# Design review: a binder for the helical face of a crp-type HTH domain

The target is an HTH crp-type domain-containing protein from Negativicutes, a bacterial class. The site poses a mixed chemical problem. Its middle is a greasy surface built largely from helices, rich in leucine, isoleucine, methionine and phenylalanine. Around and between those residues sit histidines, lysines and arginines, with a few acids. A binder has to cover the oily part with well-fitted nonpolar side chains and still answer the positive charge nearby.

The starting binder is a small helical protein of 88 residues. Its first and third helices supply most of the contact, and acidic loops and a tail make up much of the rest. Every structure here is a model and every verdict on binding comes from a predicted interface score; nothing was measured.

Target sequence: MDQEALIREMMSIPGKVISLHDGAYLFREGTSARYFYIVRSGHIFIVKYGESGRVLALRLATRGSIIGELPIYEEEPTYIFSAVARSAAEVYAIEFPVLQAYLEKHPHLSIALLKLIGMHMRKQHLKFRDLVLYGKKGALYSTLIRLANSYGMETEEGVLISVPLTNQELANYSASARESLNRMLADLKKTGVIAMRGHLILIKDIDFLKNEIHCENCGREICNIE

Starting binder sequence: MKDEIKEKYEFYDAAMALFFKLVKPLENSDKDDDDDEDKQKTVFKLFLIALRFDAFINQAIADFAADDDDDDDDDGFAFAAFDDDDDD

Predicted structure:
Amino acid sequence: MDQEALIREMMSIPGKVISLHDGAYLFREGTSARYFYIVRSGHIFIVKYGESGRVLALRLATRGSIIGELPIYEEEPTYIFSAVARSAAEVYAIEFPVLQAYLEKHPHLSIALLKLIGMHMRKQHLKFRDLVLYGKKGALYSTLIRLANSYGMETEEGVLISVPLTNQELANYSASARESLNRMLADLKKTGVIAMRGHLILIKDIDFLKNEIHCENCGREICNIE
Amino acid sequence: MKDEIKEKYEFYDAAMALFFKLVKPLENSDKDDDDDEDKQKTVFKLFLIALRFDAFINQAIADFAADDDDDDDDDGFAFAAFDDDDDD
Repeated sequence: MDQEALIREMMSIPGKVISLHDGAYLFREGTSARYFYIVRSGHIFIVKYGESGRVLALRLATRGSIIGELPIYEEEPTYIFSAVARSAAEVYAIEFPVLQAYLEKHPHLSIALLKLIGMHMRKQHLKFRDLVLYGKKGALYSTLIRLANSYGMETEEGVLISVPLTNQELANYSASARESLNRMLADLKKTGVIAMRGHLILIKDIDFLKNEIHCENCGREICNIE
Repeated sequence: MKDEIKEKYEFYDAAMALFFKLVKPLENSDKDDDDDEDKQKTVFKLFLIALRFDAFINQAIADFAADDDDDDDDDGFAFAAFDDDDDD
């Protein structure tokens, strides 16, 4: 099932459209988990806040991404992560009992969602691998490769990441303090692995990044930021 | 702490392998099997398990990222290098 067919079928299920402005929360950690979502437009960060107030960005959900964290074995399930719009965004929201009833009668959609979640699990497993084996540096390199695969534009000088991420946003993805991220980025610039074009990162030597984390499963469908 | 994190990674790796072993036969199912009520219930349960599992691995990533040693390791090496520049 392609992305547009998935969006069309999800929107045929009783639910509602929610519009979000930049910085608006779709939901916050610890609140009642009532809805399953599909992103229609824009970008939504899935984040976790640490005890020190540090932000960890887990994914950047975009058109066709599904968002749902439903602790099935709890009487009053709560979200365990927060979802916040990075830009103006639009989602379609379906209450979980409504989705459950639909999926029980439409096994093709159940299989499609199962495959989609399975691919997301592979993405997160690879992110965890990179962090465990190569530390915060590996998390940054993995993030840059995933951004290149998701938003990269080939140029004569290298791969230009077409999304203007701030250093704080990159630090959030890399599980790093901003100061540590800035030093790692400065090192990559000094060695010619990356350069800046305005606010955009140009990756001049993506093979260096891949070699440092021994990138083994570089399928663009799995190795992306989504 | 690191041993605990490695055990979580190995657990997740094994669970992923099991999950895809369970999903694979469902992908190759005949359309006539799509009306099987027991199969439909199994697919839905696997979907719910996948959602819960995705949340667990994201929590493990968040727990690992909260390790306070990150700043000490990076700051110690980098600041030592910059402090040498003050010898002028």

## Aspartate 13 to histidine

With aspartate 13 to histidine in place, predicted binding to the target was about the same as for the starting design, the first running best, which stayed as it was. Asp13, on the binder's first helix, hydrogen-bonded to the target's His125. His13 kept a hydrogen bond to that residue and also rested against it. The likely reason for the tie is that one polar partner replaced another.

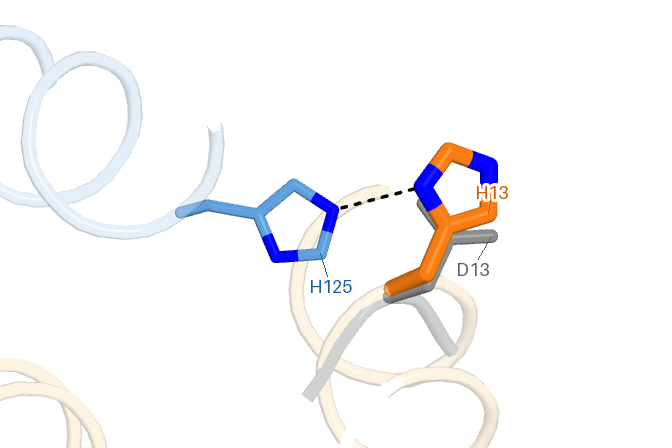
Aspartate 13 to histidine in close-up, old side chain gray and new one orange, with the target's His125 in blue. Dashes in these pictures mark polar contacts in a single prediction; the description keeps to bonds found in a majority of the models.

## Arginine 52 to lysine

Here's what arginine 52 to lysine did to this binder: by prediction, it left affinity unchanged, and the change was not carried forward. Arg52, on the third helix, made only light contact with the target's Pro71, Ile72 and Tyr73. Lys52 touched Pro71 and Tyr73 just as lightly. The positive charge was kept and little contact was at stake, which probably explains the result.

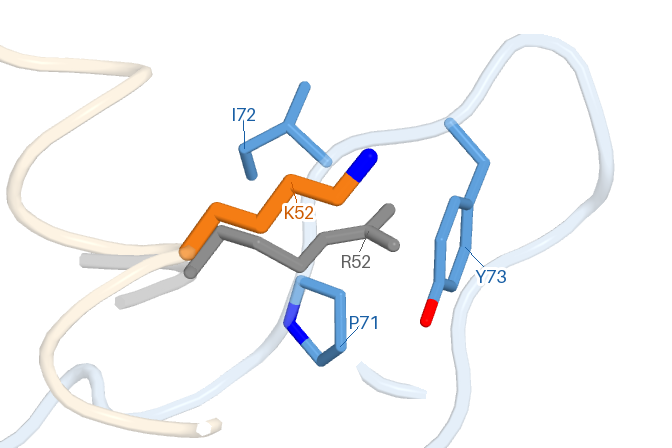
Arginine 52 to lysine in close-up, with the target's Pro71, Ile72 and Tyr73.

## Glutamine 40 to lysine, with leucine 46 to asparagine

What this pair produced, where the target is concerned, was weaker predicted binding, so the running best stood. Both positions are on the third helix. Gln40 had lain against the target's Pro107, and Leu46 against its Leu114. The model gave no reliable placement for either replacement. Asparagine is a polar and probably poor partner for a leucine, but the two changes came together and their effects can't be separated.

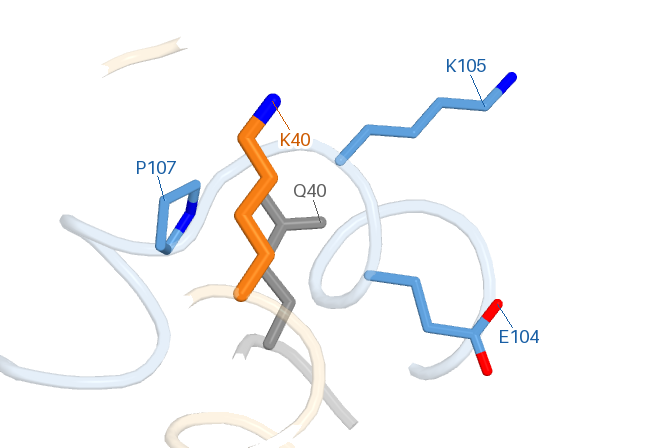
Glutamine 40 to lysine in close-up, with the target's Glu104, Lys105 and Pro107.

## Tyrosine 9 to leucine, with phenylalanine 20 to leucine

Once tyrosine 9 and phenylalanine 20 both became leucine, the binder was predicted to grip the target about as tightly as the running best did, and the starting design was retained. Both residues are on the first helix. Tyr9 had covered the target's His125, Phe128 and Arg129; Leu9 kept all three and reached Leu133. Phe20 had sat on Gly118, while Leu20 only grazed Arg122. A hydrogen bond from the binder's Gln59 to the target's Lys48 also disappeared. Both positions stayed nonpolar, which may be why the pair was tolerated.

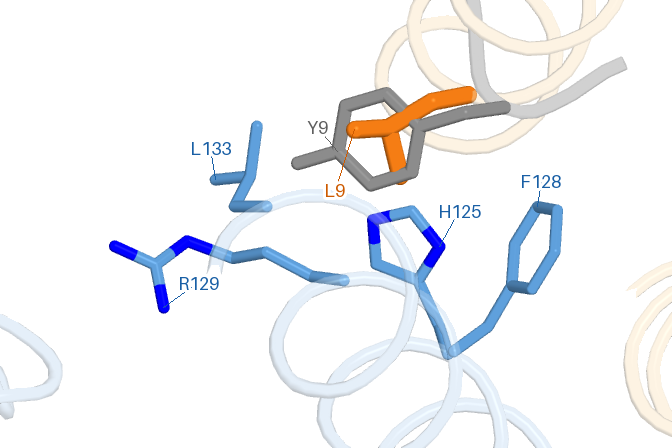
Tyrosine 9 to leucine in close-up, with the target's His125, Phe128, Arg129 and Leu133.

## Aspartate 13 to phenylalanine, with glutamate 27 to lysine

Aspartate 13 to phenylalanine with glutamate 27 to lysine — the predicted call: worse. The running best did not change. On the first helix, Asp13 had hydrogen-bonded to the target's His125, and Glu27 had rested against its Lys115. Neither new side chain could be placed dependably. Lysine at 27 would put like charge near Lys115, a plausible cost, though the variant cannot show which change did the harm.

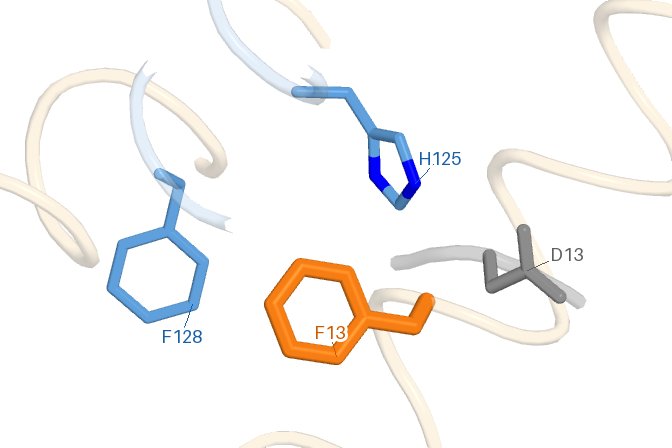
Aspartate 13 to phenylalanine in close-up, with the target's His125 and Phe128.

## Phenylalanine 44 to leucine

Bearing the phenylalanine 44 to leucine substitution, the binder was predicted to bind the target with unchanged strength, and the original residue was kept. Phe44, on the third helix, had nestled against the target's Gln100 and Leu103. Leu44 held on to Leu103 and met Glu104 instead of Gln100. Elsewhere, the binder's Phe19 lost its contact with the target's Leu114. Leucine is smaller but still nonpolar, which was apparently enough here.

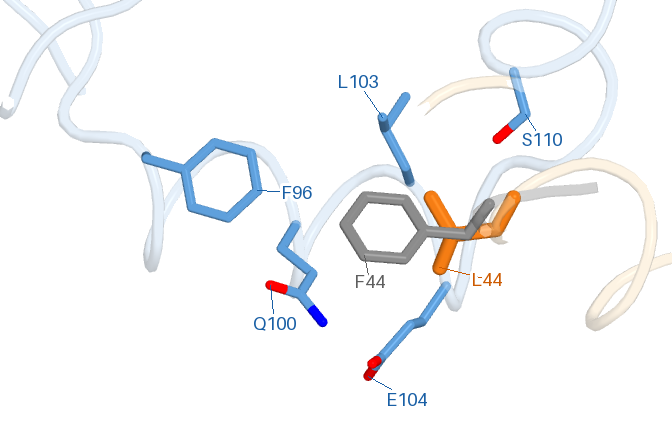
Phenylalanine 44 to leucine in close-up, with the target's Phe96, Gln100, Leu103, Glu104 and Ser110.

## Tyrosine 12 to arginine, with isoleucine 61 to leucine

With tyrosine 12 to arginine and isoleucine 61 to leucine in place, predicted binding was weaker than for the running best, which remained the starting design. Tyr12, on the first helix, had lain against the target's His125. Ile61, on the third, had covered Gln124, Lys127 and Phe128. The new contacts were too uncertain to read. Arginine brings positive charge to a surface that already has plenty, a possible cause, but the pair was never split.

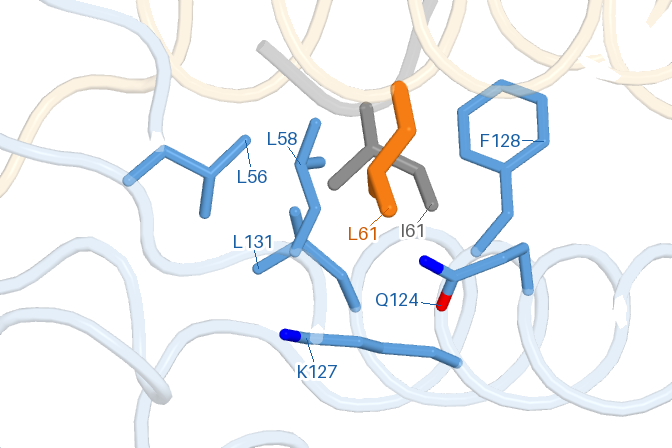
Isoleucine 61 to leucine in close-up, with the target's Leu56, Leu58, Gln124, Lys127, Phe128 and Leu131.

## Valine 23 to asparagine, with phenylalanine 44 to serine

Here's what valine 23 to asparagine and phenylalanine 44 to serine did to this binder: together they lowered predicted affinity by a wide margin, and neither was kept. Val23, on the first helix, had touched the target's Leu114, while Phe44 had covered Gln100 and Leu103. Afterwards neither residue had a trustworthy position. Both changes put a polar side chain where a nonpolar one had met leucine, a likely reason for the loss, though their shares are unknown.

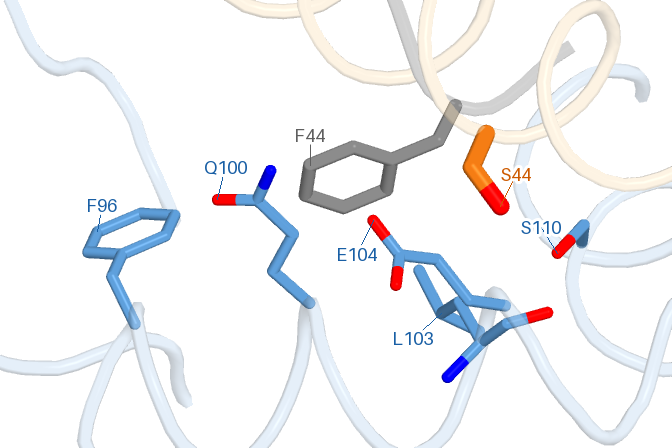
Phenylalanine 44 to serine in close-up, with the target's Phe96, Gln100, Leu103, Glu104 and Ser110.

## Phenylalanine 47 to isoleucine

What phenylalanine 47 to isoleucine produced, where the target is concerned, was tighter predicted binding, and this variant became the running best. Phe47, in the middle of the third helix, had reached the target's Phe36, Leu103, Leu113 and Ile117. Ile47 settled on Leu113 and Leu114 instead. The binder's Gln40 also gained a hydrogen bond to the target's Ser110. The smaller nonpolar side chain may simply fit better among these residues; because this change was made alone, the gain belongs to it.

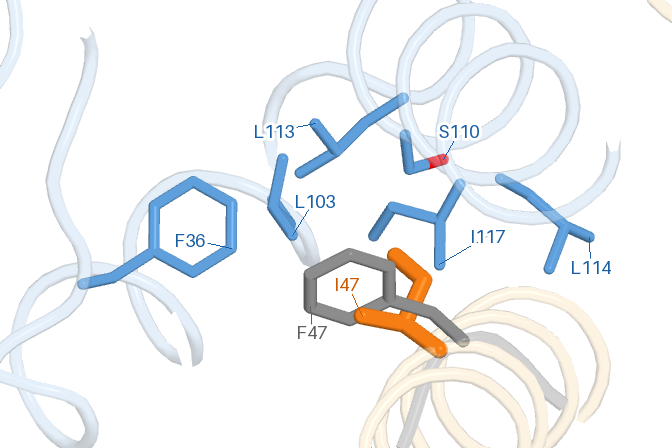
Phenylalanine 47 to isoleucine in close-up, with the target's Phe36, Leu103, Ser110, Leu113, Leu114 and Ile117.

## Alanine 65 to glycine, with phenylalanine 82 to leucine

Once alanine 65 to glycine and phenylalanine 82 to leucine were made, the binder was predicted to grip the target about as tightly as the running best did, so the isoleucine 47 variant stayed in front. Ala65, near the end of the third helix, had touched the target's Leu56; Gly65 made only faint contact with Lys136 and Ala175. Phe82, in the tail, had no steady partner, and Leu82 merely brushed Asn167. The binder's Ala55 gained a contact with the target's Phe81. Little side chain was lost at 65, which fits the tie.

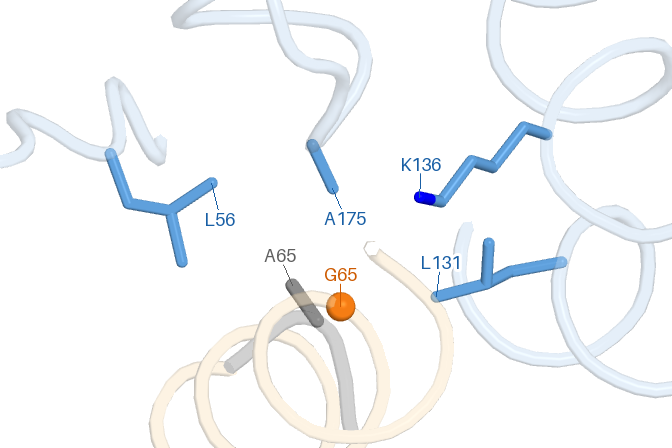
Alanine 65 to glycine in close-up, with the target's Leu56, Leu131, Lys136 and Ala175.

## Phenylalanine 19 to threonine, with phenylalanine 82 to lysine

Phenylalanine 19 to threonine with phenylalanine 82 to lysine — the predicted call: far worse. The running best was untouched. Phe19, on the first helix, had filled space against the target's Leu114 and Met121, whereas Phe82 had no steady contact to lose. Neither new residue was placed reliably. The smaller, more polar threonine probably left the oily patch poorly covered, but the lysine was never tested alone.

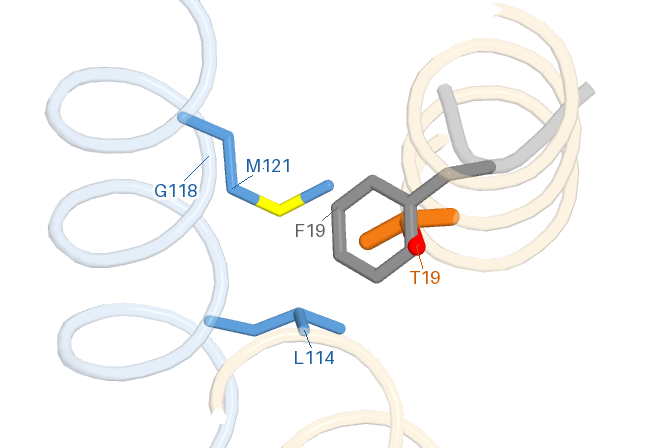
Phenylalanine 19 to threonine in close-up, with the target's Leu114, Gly118 and Met121.

## Aspartate 87 to asparagine

Bearing the aspartate 87 to asparagine substitution, the binder was predicted to bind the target with unchanged strength, and the change was set aside. Residue 87 is in the acidic tail and had no steady contact with the target either before or after. The binder's Ile47 lost its contact with the target's Leu113 in this model. Removing one charge so far from the interface would be expected to matter little.

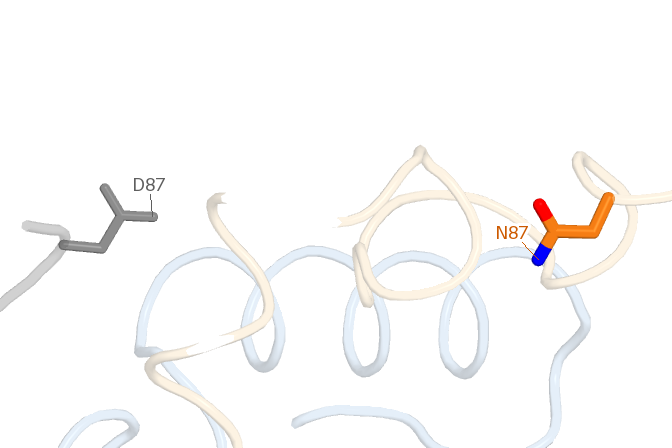
Aspartate 87 to asparagine in close-up, the old binder laid onto the new pose, with no target residue close enough to be drawn.

## Aspartate 13 to glycine, with asparagine 58 to arginine

With aspartate 13 to glycine and asparagine 58 to arginine in place, predicted binding was stronger than for the running best, and both changes were carried forward. Asp13 had bonded to the target's His125 and rested on it; Gly13 kept a hydrogen bond to His125 through its backbone, and Tyr9 gained one of the same kind. On the third helix, Asn58 had touched Leu58, Phe81 and Gln124, with a hydrogen bond to Gln124. Arg58 kept those neighbors in contact, added Ile80 and formed a salt bridge with the target's Glu69. That new charge pairing may have helped, but the pair shares the credit. Ile47 again lost Leu113.

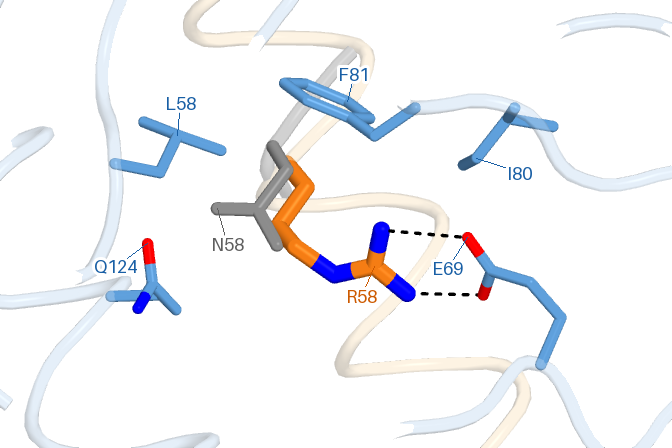
Asparagine 58 to arginine in close-up, with the target's Leu58, Glu69, Ile80, Phe81 and Gln124.

## Arginine 52 to lysine, in the newer background

Here's what arginine 52 to lysine did to this later binder: predicted affinity again stayed level, and arginine was retained. By now Arg52 formed a salt bridge with the target's Glu74, and Lys52 had no steady contact at all. The binder's Asp73 also lost its polar links to the target's Ser180 and Arg183, while Phe19 gained Gly118. The contacts alone don't explain why these losses cost nothing; perhaps the charged links at this edge were weak.

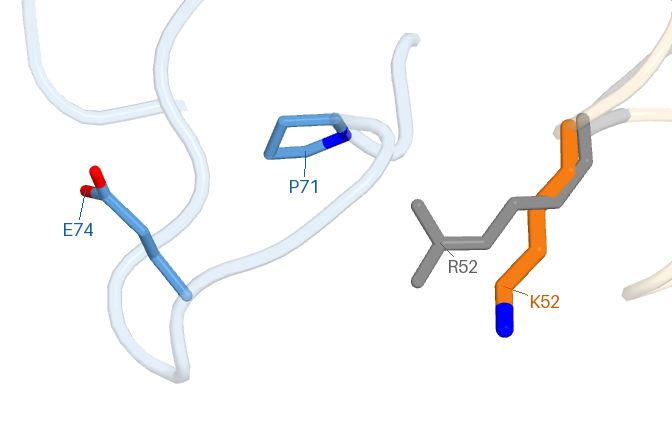
Arginine 52 to lysine in the newer background, with the target's Pro71 and Glu74.

## Isoleucine 5 to alanine, with alanine 80 to isoleucine

What isoleucine 5 to alanine and alanine 80 to isoleucine produced together, where the target is concerned, was tighter predicted binding, and the pair joined the running best. Ile5, near the start of the first helix, had met the target's Phe128 and Val132; Ala5 kept only Val132. Residue 80, in the tail, had no steady contact in either form. Elsewhere Lys8 moved onto Phe128 and Arg58 onto Glu69, while Asp73 lost Ser180 and Arg183. These contacts don't clearly account for the gain, and neither change can claim it.

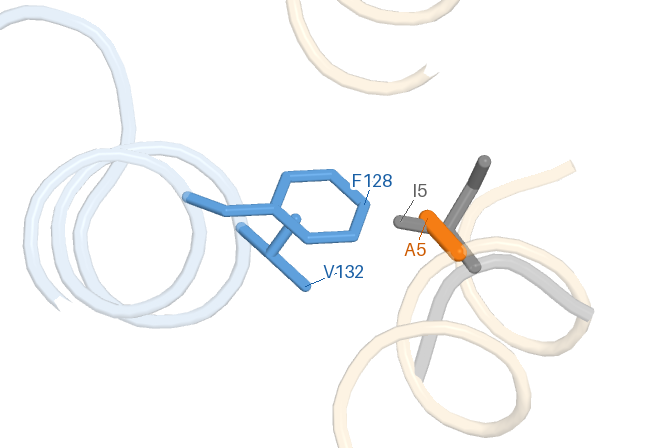
Isoleucine 5 to alanine in close-up, with the target's Phe128 and Val132.

## Phenylalanine 53 to methionine, with aspartate 54 to isoleucine

Once phenylalanine 53 became methionine and aspartate 54 became isoleucine, the binder was predicted to grip the target more tightly than the running best did, and both changes were kept. These neighbors are on the third helix. Met53 stayed on the target's Met121, as Phe53 had. Asp54 had only skimmed His120, Met121 and Gln124, whereas Ile54 sat firmly on His120 and Met121. Swapping an acid for a nonpolar side chain beside Met121 is a plausible source of the gain, though the two were not tested apart. Arg58 now lay close to the target's Arg59, a possible weak point.

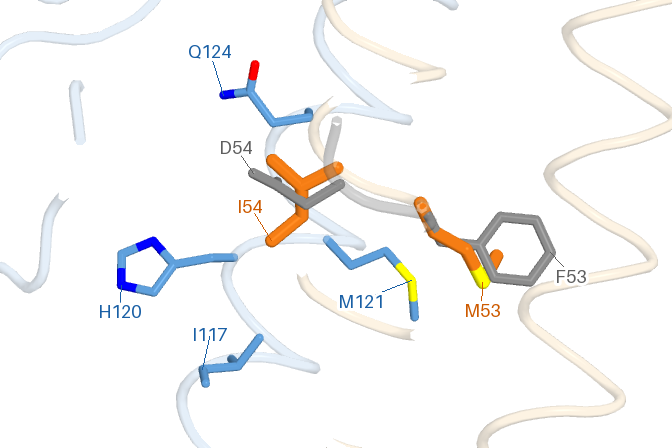
Phenylalanine 53 to methionine and aspartate 54 to isoleucine in close-up, with the target's Ile117, His120, Met121 and Gln124.

## Isoleucine 57 to phenylalanine, with alanine 65 to leucine

Isoleucine 57 to phenylalanine with alanine 65 to leucine — the predicted call: far worse. The running best held. On the third helix, Ile57 had lain against the target's Gln124 and His125, and Phe57 added Met121. Ala65 had touched Leu56, and Leu65 added Leu131 and Ala175. Yet the whole binder shifted on the target. Two larger side chains probably had no room in the old arrangement, so extra contact did not mean a better fit; which one was at fault is unknown.

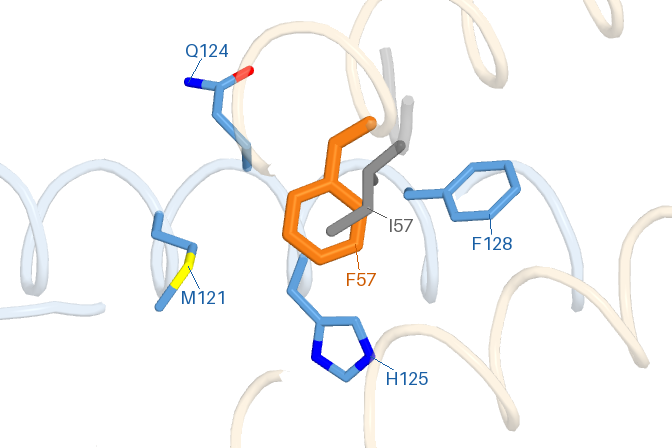
Isoleucine 57 to phenylalanine in close-up, with the target's Met121, Gln124, His125 and Phe128.

## Glutamate 27 to aspartate, with methionine 53 to leucine

Bearing glutamate 27 to aspartate and methionine 53 to leucine, the binder was predicted to bind the target with unchanged strength, and the running best kept its glutamate and methionine. Glu27, on the first helix, had rested on the target's Lys115; Asp27 formed a salt bridge with it and touched Ile111. Leu53 stayed on Met121, just as Met53 had. Negative charge survived at one position and a nonpolar side chain at the other, which probably explains the tie.

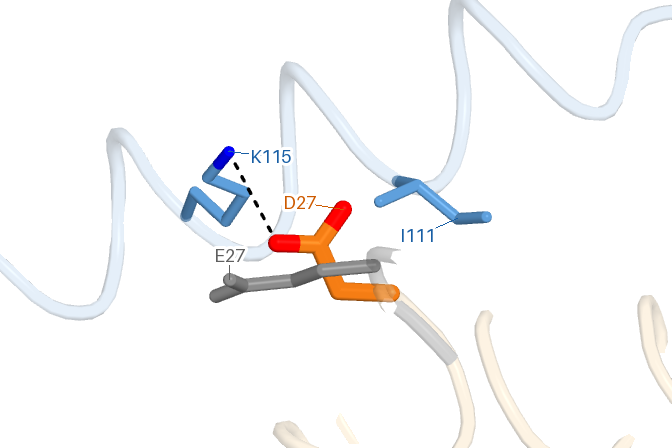
Glutamate 27 to aspartate in close-up, with the target's Ile111 and Lys115.

## The best design

The best design overall was the variant that added methionine 53 and isoleucine 54. It also carried alanine 5, glycine 13, isoleucine 47, arginine 58 and isoleucine 80, and was predicted to bind far better than the starting design.

Final binder sequence: MKDEAKEKYEFYGAAMALFFKLVKPLENSDKDDDDDEDKQKTVFKLILIALRMIAFIRQAIADFAADDDDDDDDDGFAFIAFDDDDDD

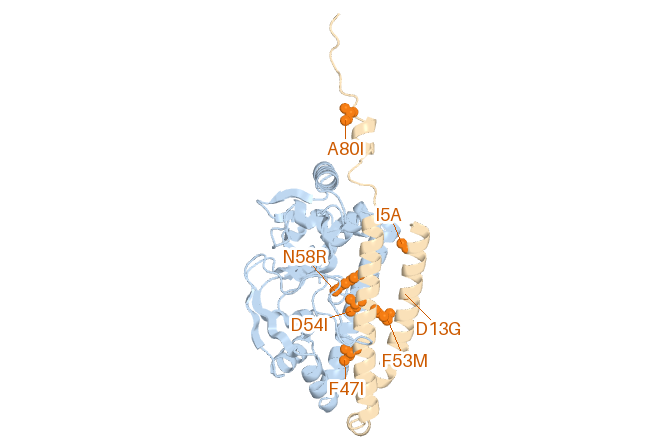
The whole final complex, target in pale blue and binder in pale orange, with the side chains that differ from the start as orange spheres.

## What this target wants from a binder

The predictions favor a nonpolar core carried by the first and third helices. Around the target's Leu103, Leu113, Leu114 and Met121, binder positions 19, 23, 44, 46, 47, 53 and 54 are best kept nonpolar. Size matters as well. Isoleucine is favored over phenylalanine at 47, the clearest single lesson here. Position 44 accepts phenylalanine or leucine, and 53 appears to accept methionine or leucine. Polar replacements at 19, 23, 44 and 46 always came in losing pairs, so they are best avoided, though none was condemned alone.

Near the target's His125, position 13 seems to suit a small or polar residue: aspartate and histidine scored alike, and glycine was part of a gain. Phenylalanine there appeared only in a losing pair. Position 9 can probably be tyrosine or leucine.

Charge should answer charge. An acid at 27 suits the target's Lys115, and lysine there is a doubtful choice. Arginine at 58 belonged to a winning pair and remains in contact with Gln124, but it also lies near the target's Arg59, so it deserves a test of its own. Position 52 tolerates arginine or lysine.

Finally, the predictions advise against adding bulk at 57 and 65 together; alanine or glycine seems sufficient at 65. The tail offers little direct contact, and the gain that arrived with alanine 5 and isoleucine 80 remains unexplained. Separating the paired changes would teach the most next.